Designing a Minibinder for an Archaeal PIN Domain Protein

The surface this binder covers is formed by helices and adjoining loops of a putative nucleic acid-binding protein from Archaea that contains a PIN domain. It offers aromatic rings, small nonpolar side chains, exposed backbone and several acidic groups. The binder, 81 residues long, meets it with its second and third helices.

Target sequence: MTLYDSSFLIDYLHGEPAPVEYAETHATDQAKTIHLVSYEVYLGELHKSGEPDFDAVSAALDWVTVVNYQSGQTSRHAAELMARLHDAGTPLGTIDGYITAAAWEMNETLATRDADFDTPAVRDEIDVDLV

Starting binder sequence: MSPEAEAVLEKIFAKHPELRLAYEYFKGVYEDKLRKSGPDEAEKYFKNAVAALLFQFRHAARKYGADADILESIEELKELQ

Backbone model:
Amino acid sequence: MTLYDSSFLIDYLHGEPAPVEYAETHATDQAKTIHLVSYEVYLGELHKSGEPDFDAVSAALDWVTVVNYQSGQTSRHAAELMARLHDAGTPLGTIDGYITAAAWEMNETLATRDADFDTPAVRDEIDVDLV
Amino acid sequence: MSPEAEAVLEKIFAKHPELRLAYEYFKGVYEDKLRKSGPDEAEKYFKNAVAALLFQFRHAARKYGADADILESIEELKELQ
Repeated sequence: MTLYDSSFLIDYLHGEPAPVEYAETHATDQAKTIHLVSYEVYLGELHKSGEPDFDAVSAALDWVTVVNYQSGQTSRHAAELMARLHDAGTPLGTIDGYITAAAWEMNETLATRDADFDTPAVRDEIDVDLV
Repeated sequence: MSPEAEAVLEKIFAKHPELRLAYEYFKGVYEDKLRKSGPDEAEKYFKNAVAALLFQFRHAARKYGADADILESIEELKELQ
């Protein structure tokens, strides 16, 4: 099963071939994301040139299930993870930390376009597919 | 997209109207690229957008079971590309 971040989903929506090929080769896997990622995707839609259309974006991503991820334990795990990454010299942004913690708690592979996740410290915590 | 491909798309959309919105998203990106980046960049996007649409159509077929009409329409659309 695969957890997708905003970098992946935005590039997928913009027709980048690698994310599209990855999604197709993993089509039998349950595809998930978290609400913070959806927020970033909609924010990107608002800032693209042209007319935003949230209903169209949601339809284009209907293959991804947005999961609730708000237990207090998730917040603690995200903070502890971020401390370990910071000590390793490879800190992540706040949302990326939550994405990593979510992938860890769900035992999901993180599919991403963002090389910030492609570090030994992050890969010690989760499986990462840098697409 | 050819008139034959559009007829196949309309069969799919009649059964799954949500897929029309997904199609309209990718079509809008194509039109924006054509307007801003010219026909060569728009054509590159078009090939990738068709792949994304076929992926979404296969996903819809899995979600609703192996619906023979959708699976047949997906195969027709692949052959028209």

Every structure and outcome here is a model's prediction, plausible but never checked by measurement. Each design makes one or two swaps in the template, meaning the best binder so far, and is compared with it.

Design 1. N48Q lengthens an amide in the binder's third helix. Asn48 hydrogen-bonds to the backbone of the target's Gly15 and rests against that residue and Pro17. The N48Q variant's predicted grip on the target is about as tight as before. Gln48 still lies against both residues but loses the hydrogen bond, which suggests that this bond contributes little. The starting binder remains the template.

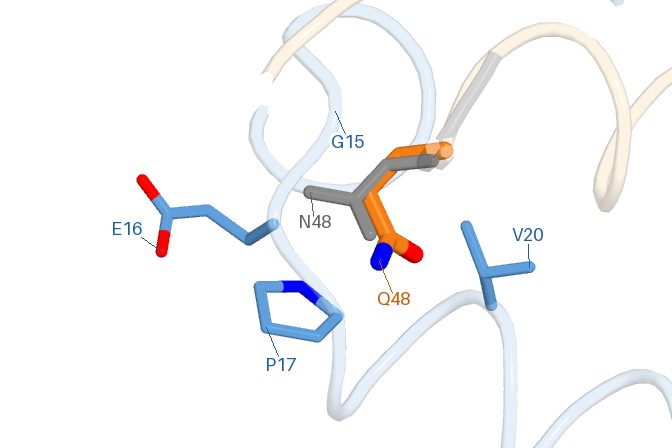
N48Q beside the target's Gly15, Glu16, Pro17 and Val20, with the old side chain in gray, the new one in orange and target residues in blue. The close-ups each come from a single predicted structure, whose polar contacts are dashed; the description keeps to bonds found in a majority of the models.

Design 2. D32E lengthens an acid in the binder's second helix, where Asp32 only grazes the target's Ser49. The model rates D32E a probable wash. Glu32 reaches far enough to hydrogen-bond to Ser49, but an exposed polar bond competes with water and may yield little net gain. Asp32 stays.

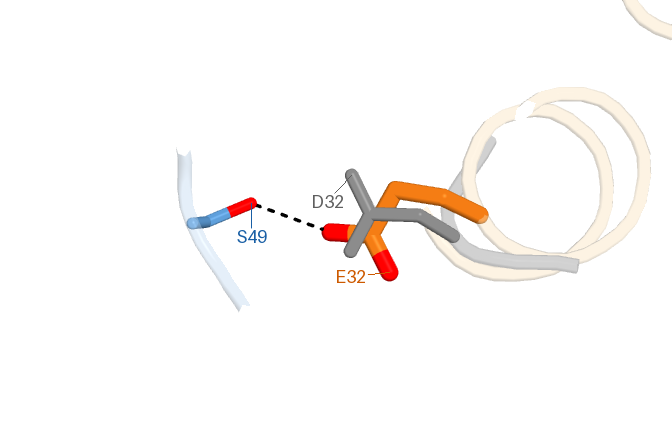
D32E and the target's Ser49.

Design 3. E18N removes a negative charge from the second helix, where the binder's Glu18 brushes the target's Ala59. The predicted consequence of E18N is strengthened binding. Asn18 has no lasting contact with the target. Elsewhere, the binder's Ala22 gains contact with the target's Ala60, while the binder's Phe26 loses touch with the target's Tyr12. These shifts do not explain the gain, though shedding an acid may help against an acidic surface. E18N enters the template.

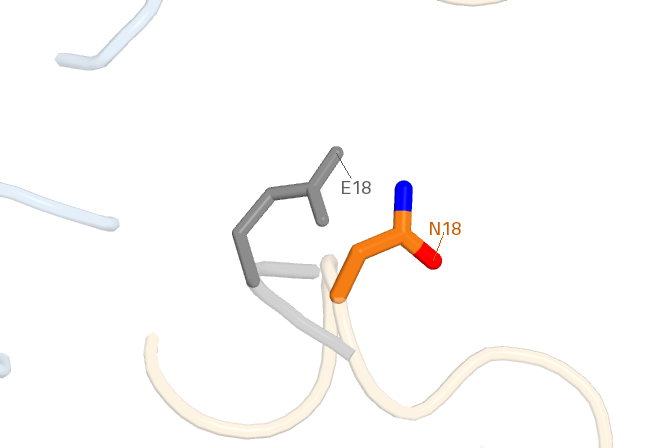
E18N, with no target residue near enough to be drawn.

Design 4. Y45I+E79K changes the third and fourth helices. In the template, Tyr45 hydrogen-bonds to the backbone of the target's Leu13 and lies against His14 and Gly15, while Glu79 makes no regular contact. With this pair, predicted binding goes up. Ile45 only skims His14 and Gly15, and Lys79 stays clear of the target. The binder's Phe26 and Gln56 regain the target's Tyr12, by packing and hydrogen bonding respectively, and Asn18 meets the target's Ala59, though Ala22 leaves Ala60. A smaller side chain at 45 may let the helices settle, or the charge reversal may suit the acidic target. Neither swap can be credited alone, and both are carried forward.

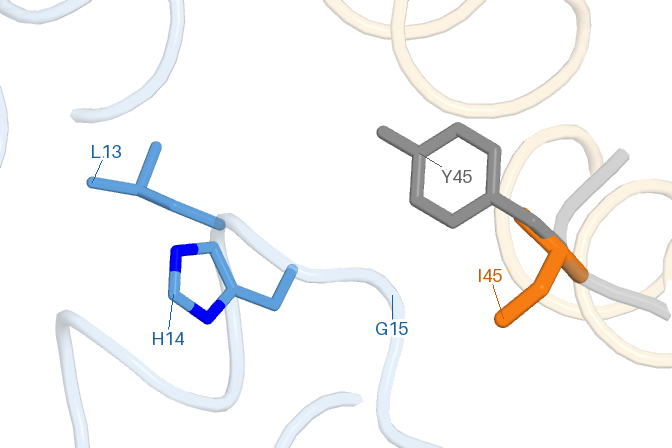
Y45I beside the target's Leu13, His14 and Gly15.

Design 5. R20K exchanges one positive side chain for another in the second helix, where the binder's Arg20 has no sustained target contact. The variant's modelled grip is essentially no tighter or looser than before. Lys20 is just as uninvolved, which probably explains the tolerance. The binder's Arg62 gains packing and a backbone hydrogen bond at the target's Ala27, without evident benefit. The template keeps Arg20.

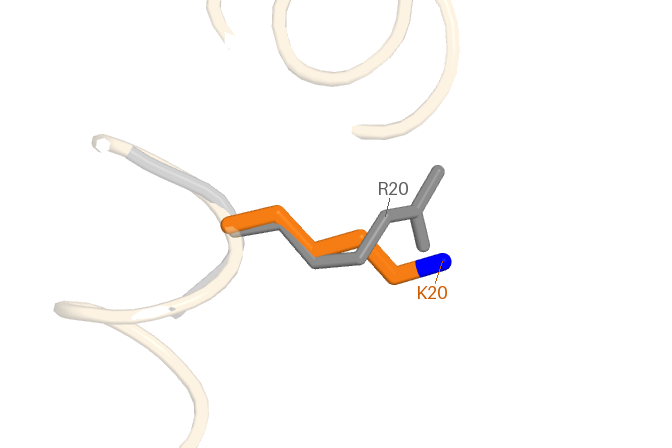
R20K, with no target residue within drawing range.

Design 6. L21D+K63R alters both contacting helices. Leu21, in the second, lies against the target's Asp55 and Ala59, and Lys63, in the third, lightly touches the target's Asp62. L21D+K63R on the target is a probable impairment. Asp21 retains only Ala59, and the binder's Asn18 loses that residue, while Arg63 forms a salt bridge with Asp62. Replacing a nonpolar side chain with an acid beside Asp55 is a plausible cost, but the swaps are not tested separately. Neither is kept.

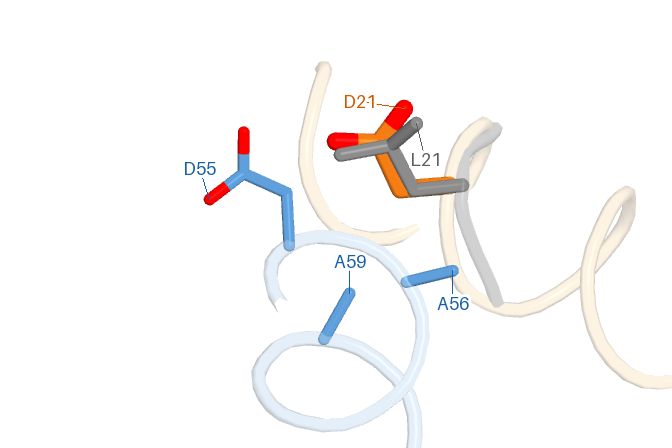
L21D with the target's Asp55, Ala56 and Ala59.

Design 7. I45L moves the branch point of the binder's Ile45, which skims the target's His14 and Gly15. The computed consequence is weakened binding. Leu45 grazes only His14, and the binder's Asn48 stops packing against Gly15. The binder's Val29 and Arg62 gain contacts with the target's His14 and Ala27 respectively, so the contacts give no clear explanation. Side-chain shape may matter here even though the touch is light. Ile45 stays.

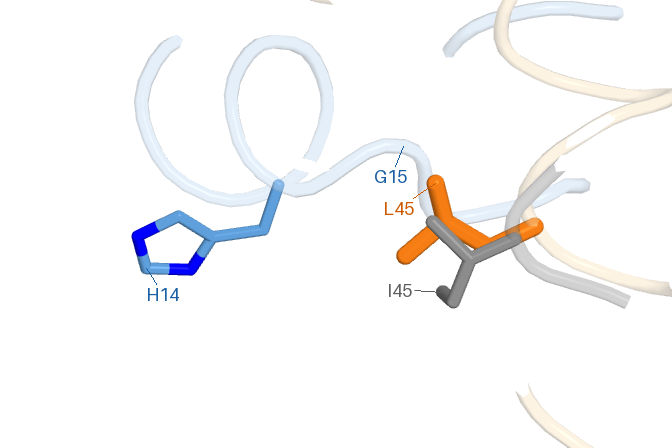
I45L next to the target's His14 and Gly15.

Design 8. F55Y adds a hydroxyl to a ring in the binder's third helix. Phe55 nestles among the target's Tyr12, Ala23, Glu24, Ala27 and Trp63. What happens to predicted binding is that it falls sharply. Tyr55 keeps these neighbours except Tyr12. The likely reason is that the pocket fits an unadorned ring: a hydroxyl needs extra room and is costly to bury without a hydrogen-bond partner. The template retains Phe55.

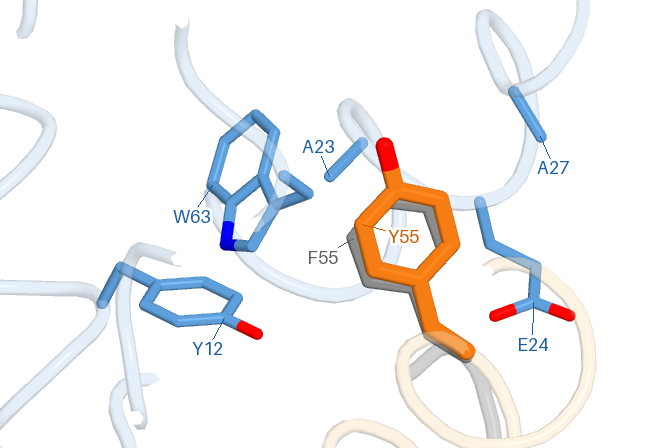
F55Y among the target's Tyr12, Ala23, Glu24, Ala27 and Trp63.

Design 9. A51Q+Q56N enlarges one residue of the third helix and shortens another. Ala51 just touches the target's Val20. Gln56 hydrogen-bonds to the target's Tyr12 and the backbone of Ala59, and lies against Ala60 and Trp63. The variant's grip is predicted to be looser than before. Gln51 presses more fully against Val20, while Asn56 keeps only the bond to Tyr12. Lost reach at 56, added bulk at 51, or both could be responsible. The pair is set aside.

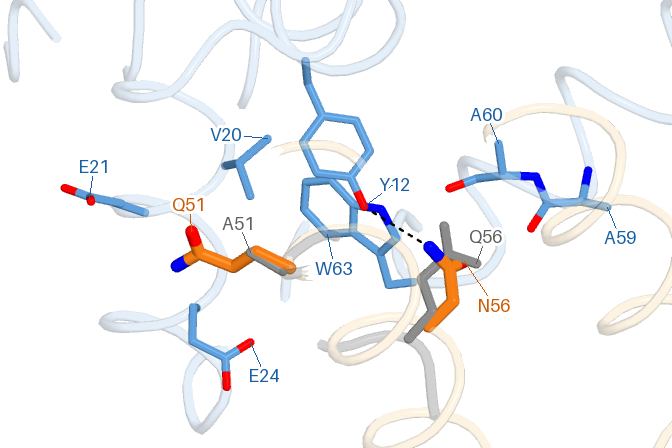
A51Q+Q56N with target residues including Tyr12, Val20, Ala59, Ala60 and Trp63.

Design 10. R62K changes a positive residue of the third helix, the binder's Arg62, which brushes the target's Ala27. The model makes R62K a probable impairment. Lys62 has the same charge and the same faint contact, so the contacts leave the loss unexplained. Arg62 remains.

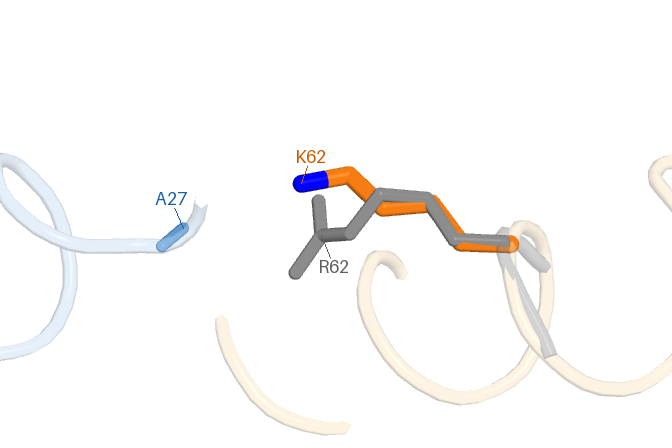
R62K near the target's Ala27.

Design 11. N48D+R58D puts two acids on the third helix. Asn48 lies against the target's Gly15 and Pro17 and hydrogen-bonds to the Gly15 backbone, and Arg58 forms a salt bridge with the target's Glu24. The predicted consequence is greatly weakened binding. The model cannot place this variant reliably, so no new contacts can be read. Asp58 would presumably face Glu24 with a like charge, but this design alone cannot divide the blame. The template is unchanged.

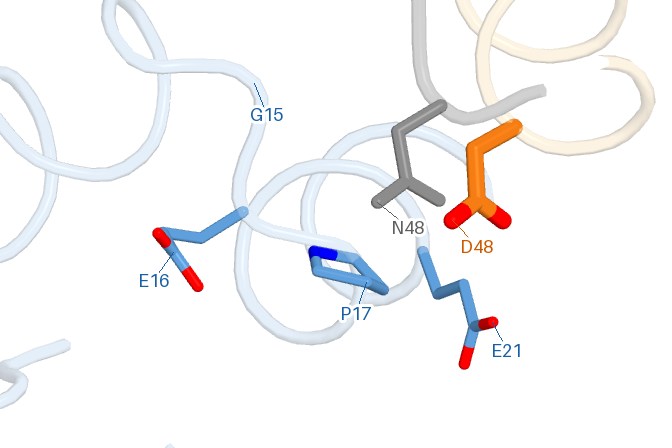
N48D near the target's Gly15, Glu16, Pro17 and Glu21.

Design 12. A51L enlarges the binder's Ala51, which makes only slight contact with the target's Val20. With A51L, expected binding goes down. Leu51 still only grazes Val20, so the added carbons buy no packing. Together with design 9, this suggests that the position suits a small side chain. Ala51 stays.

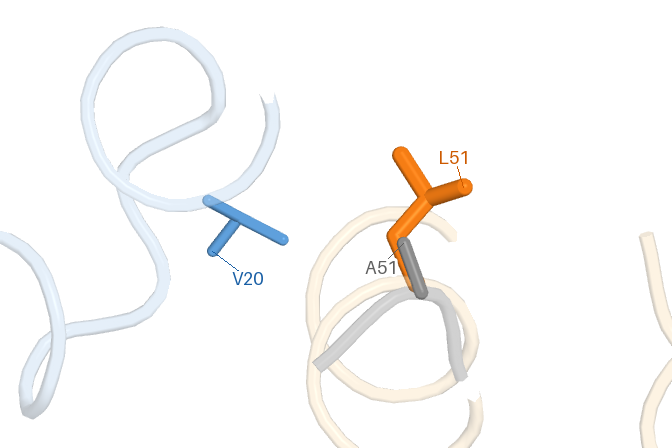
A51L and the target's Val20.

Design 13. R58A trims away the side chain that forms the binder's salt bridge with the target's Glu24. The R58A variant's computed grip is looser than before. Ala58 makes no stable target contact. The binder's Gln56 and Arg62 gain hydrogen bonds to the target backbone at Ala60 and Ala27 respectively, but these apparently do not make up for the lost charge pair. Arg58 is retained.

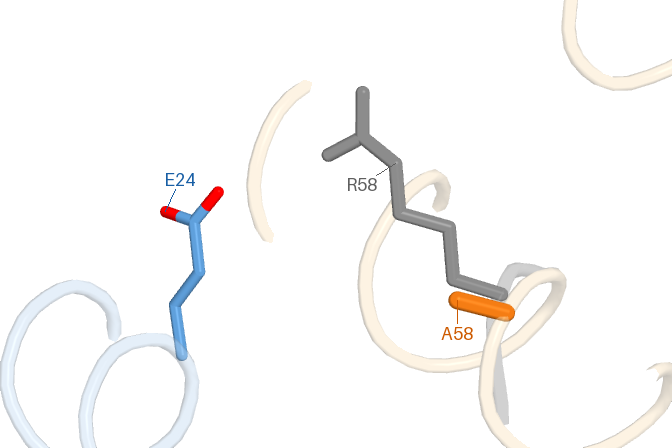
R58A opposite the target's Glu24.

Design 14. R58M replaces the same arginine, the partner of the target's Glu24, with a long uncharged side chain. R58M on the target is a probable impairment. Met58 finds no lasting contact. The backbone bonds seen in design 13 appear again, and the binder's Phe55 and Gln56 both lose the target's Tyr12. Since length alone is no substitute, positive charge is probably what matters at 58. The template keeps its arginine.

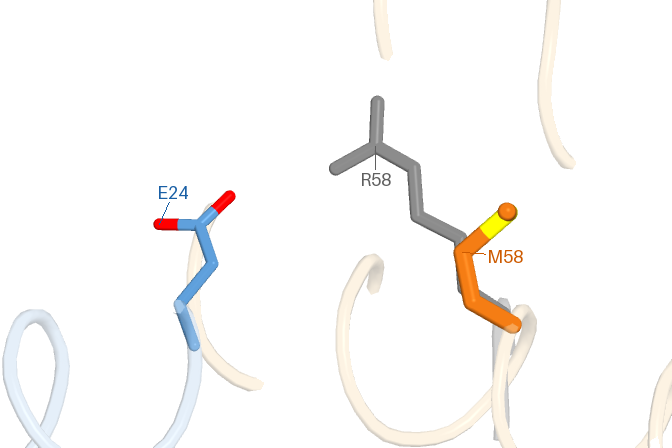
R58M opposite the target's Glu24.

Design 15. N48D, now alone, turns an amide into an acid of similar size. The binder's Asn48 touches the target's Gly15 and Pro17 and hydrogen-bonds to the Gly15 backbone. The predicted consequence of N48D is greatly strengthened binding. Asp48 touches only Pro17. The binder's Tyr30 takes over the packing and backbone bond at Gly15, and its Val29 meets the target's His14. Meanwhile the binder's Asn18, Ala52 and Phe55 lose the target's Ala59, Tyr12 and Ala27 respectively. The gain may come from the second helix closing onto the target's loop once position 48 releases Gly15, which Gln48 never fully did. The result also points to R58D as the likely liability in design 11. N48D joins the template.

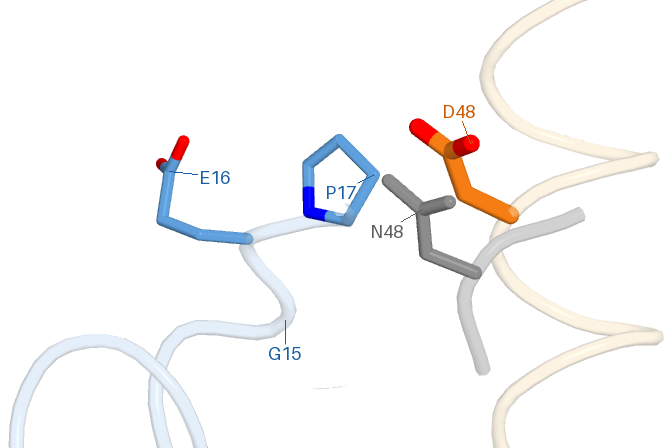
N48D beside the target's Gly15, Glu16 and Pro17.

Design 16. F26E puts an acid in place of a ring in the second helix, where the binder's Phe26 lies against the target's Tyr12 and Ala60. What happens to modelled binding is that it drops steeply. No trustworthy arrangement of the complex emerges. The swap probably removes central nonpolar packing and forces a charge into a place sheltered from water. Phe26 stays.

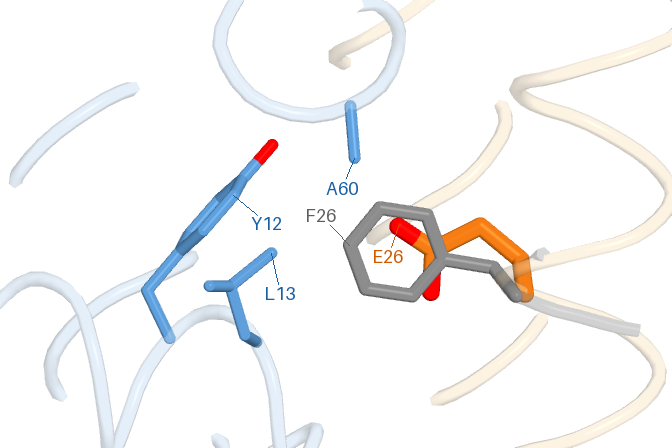
F26E laid onto the template's pose, with the target's Tyr12, Leu13 and Ala60.

The best design overall is design 15, which carries E18N+Y45I+N48D+E79K. It is predicted to bind far better than the starting binder, and its interface is modelled with confidence.

Final binder sequence: MSPEAEAVLEKIFAKHPNLRLAYEYFKGVYEDKLRKSGPDEAEKIFKDAVAALLFQFRHAARKYGADADILESIEELKKLQ

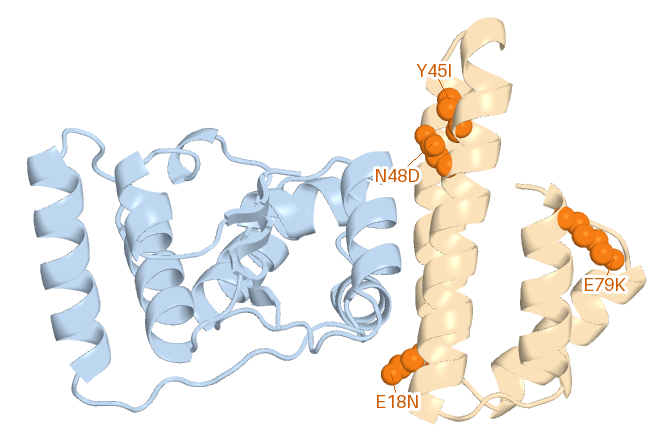
The final complex, with the target in pale blue, the binder in pale orange and side chains that differ from the start as orange spheres.

What does this target want from a binder? The predictions favor an aromatic center, with the binder's Phe26 against the target's Tyr12 and Ala60, and its Phe55 among Tyr12, Ala23, Glu24 and Trp63. They favor arginine at 58 to pair with the target's Glu24. The binder's Leu21, beside the target's Asp55 and Ala59, and Gln56, bonded to Tyr12, also look worth keeping, though each is changed only as part of a pair.

Around the target's Gly15 loop, the predictions favor aspartate at binder position 48, isoleucine over leucine at 45, and a small residue at nearby 51. In the final model, the binder's Tyr25, Tyr30 and Lys33 hydrogen-bond to the backbone along this stretch, and Lys33 pairs with the target's Glu16. The binder's His59, Lys63 and Tyr64 engage the target's Asp62. None of these is changed on its own, so their roles rest on the modelled contacts. At the margins, asparagine is preferred to glutamate at 18 and arginine to lysine at 62, while 20 and 32 tolerate conservative swaps.

The predictions argue against an acid at 26, a hydroxyl on the ring at 55, bulk at 51 and any loss of positive charge at 58. They also caution against judging a swap by its own contacts, since every improvement here comes with changed side chains touching the target no more than before.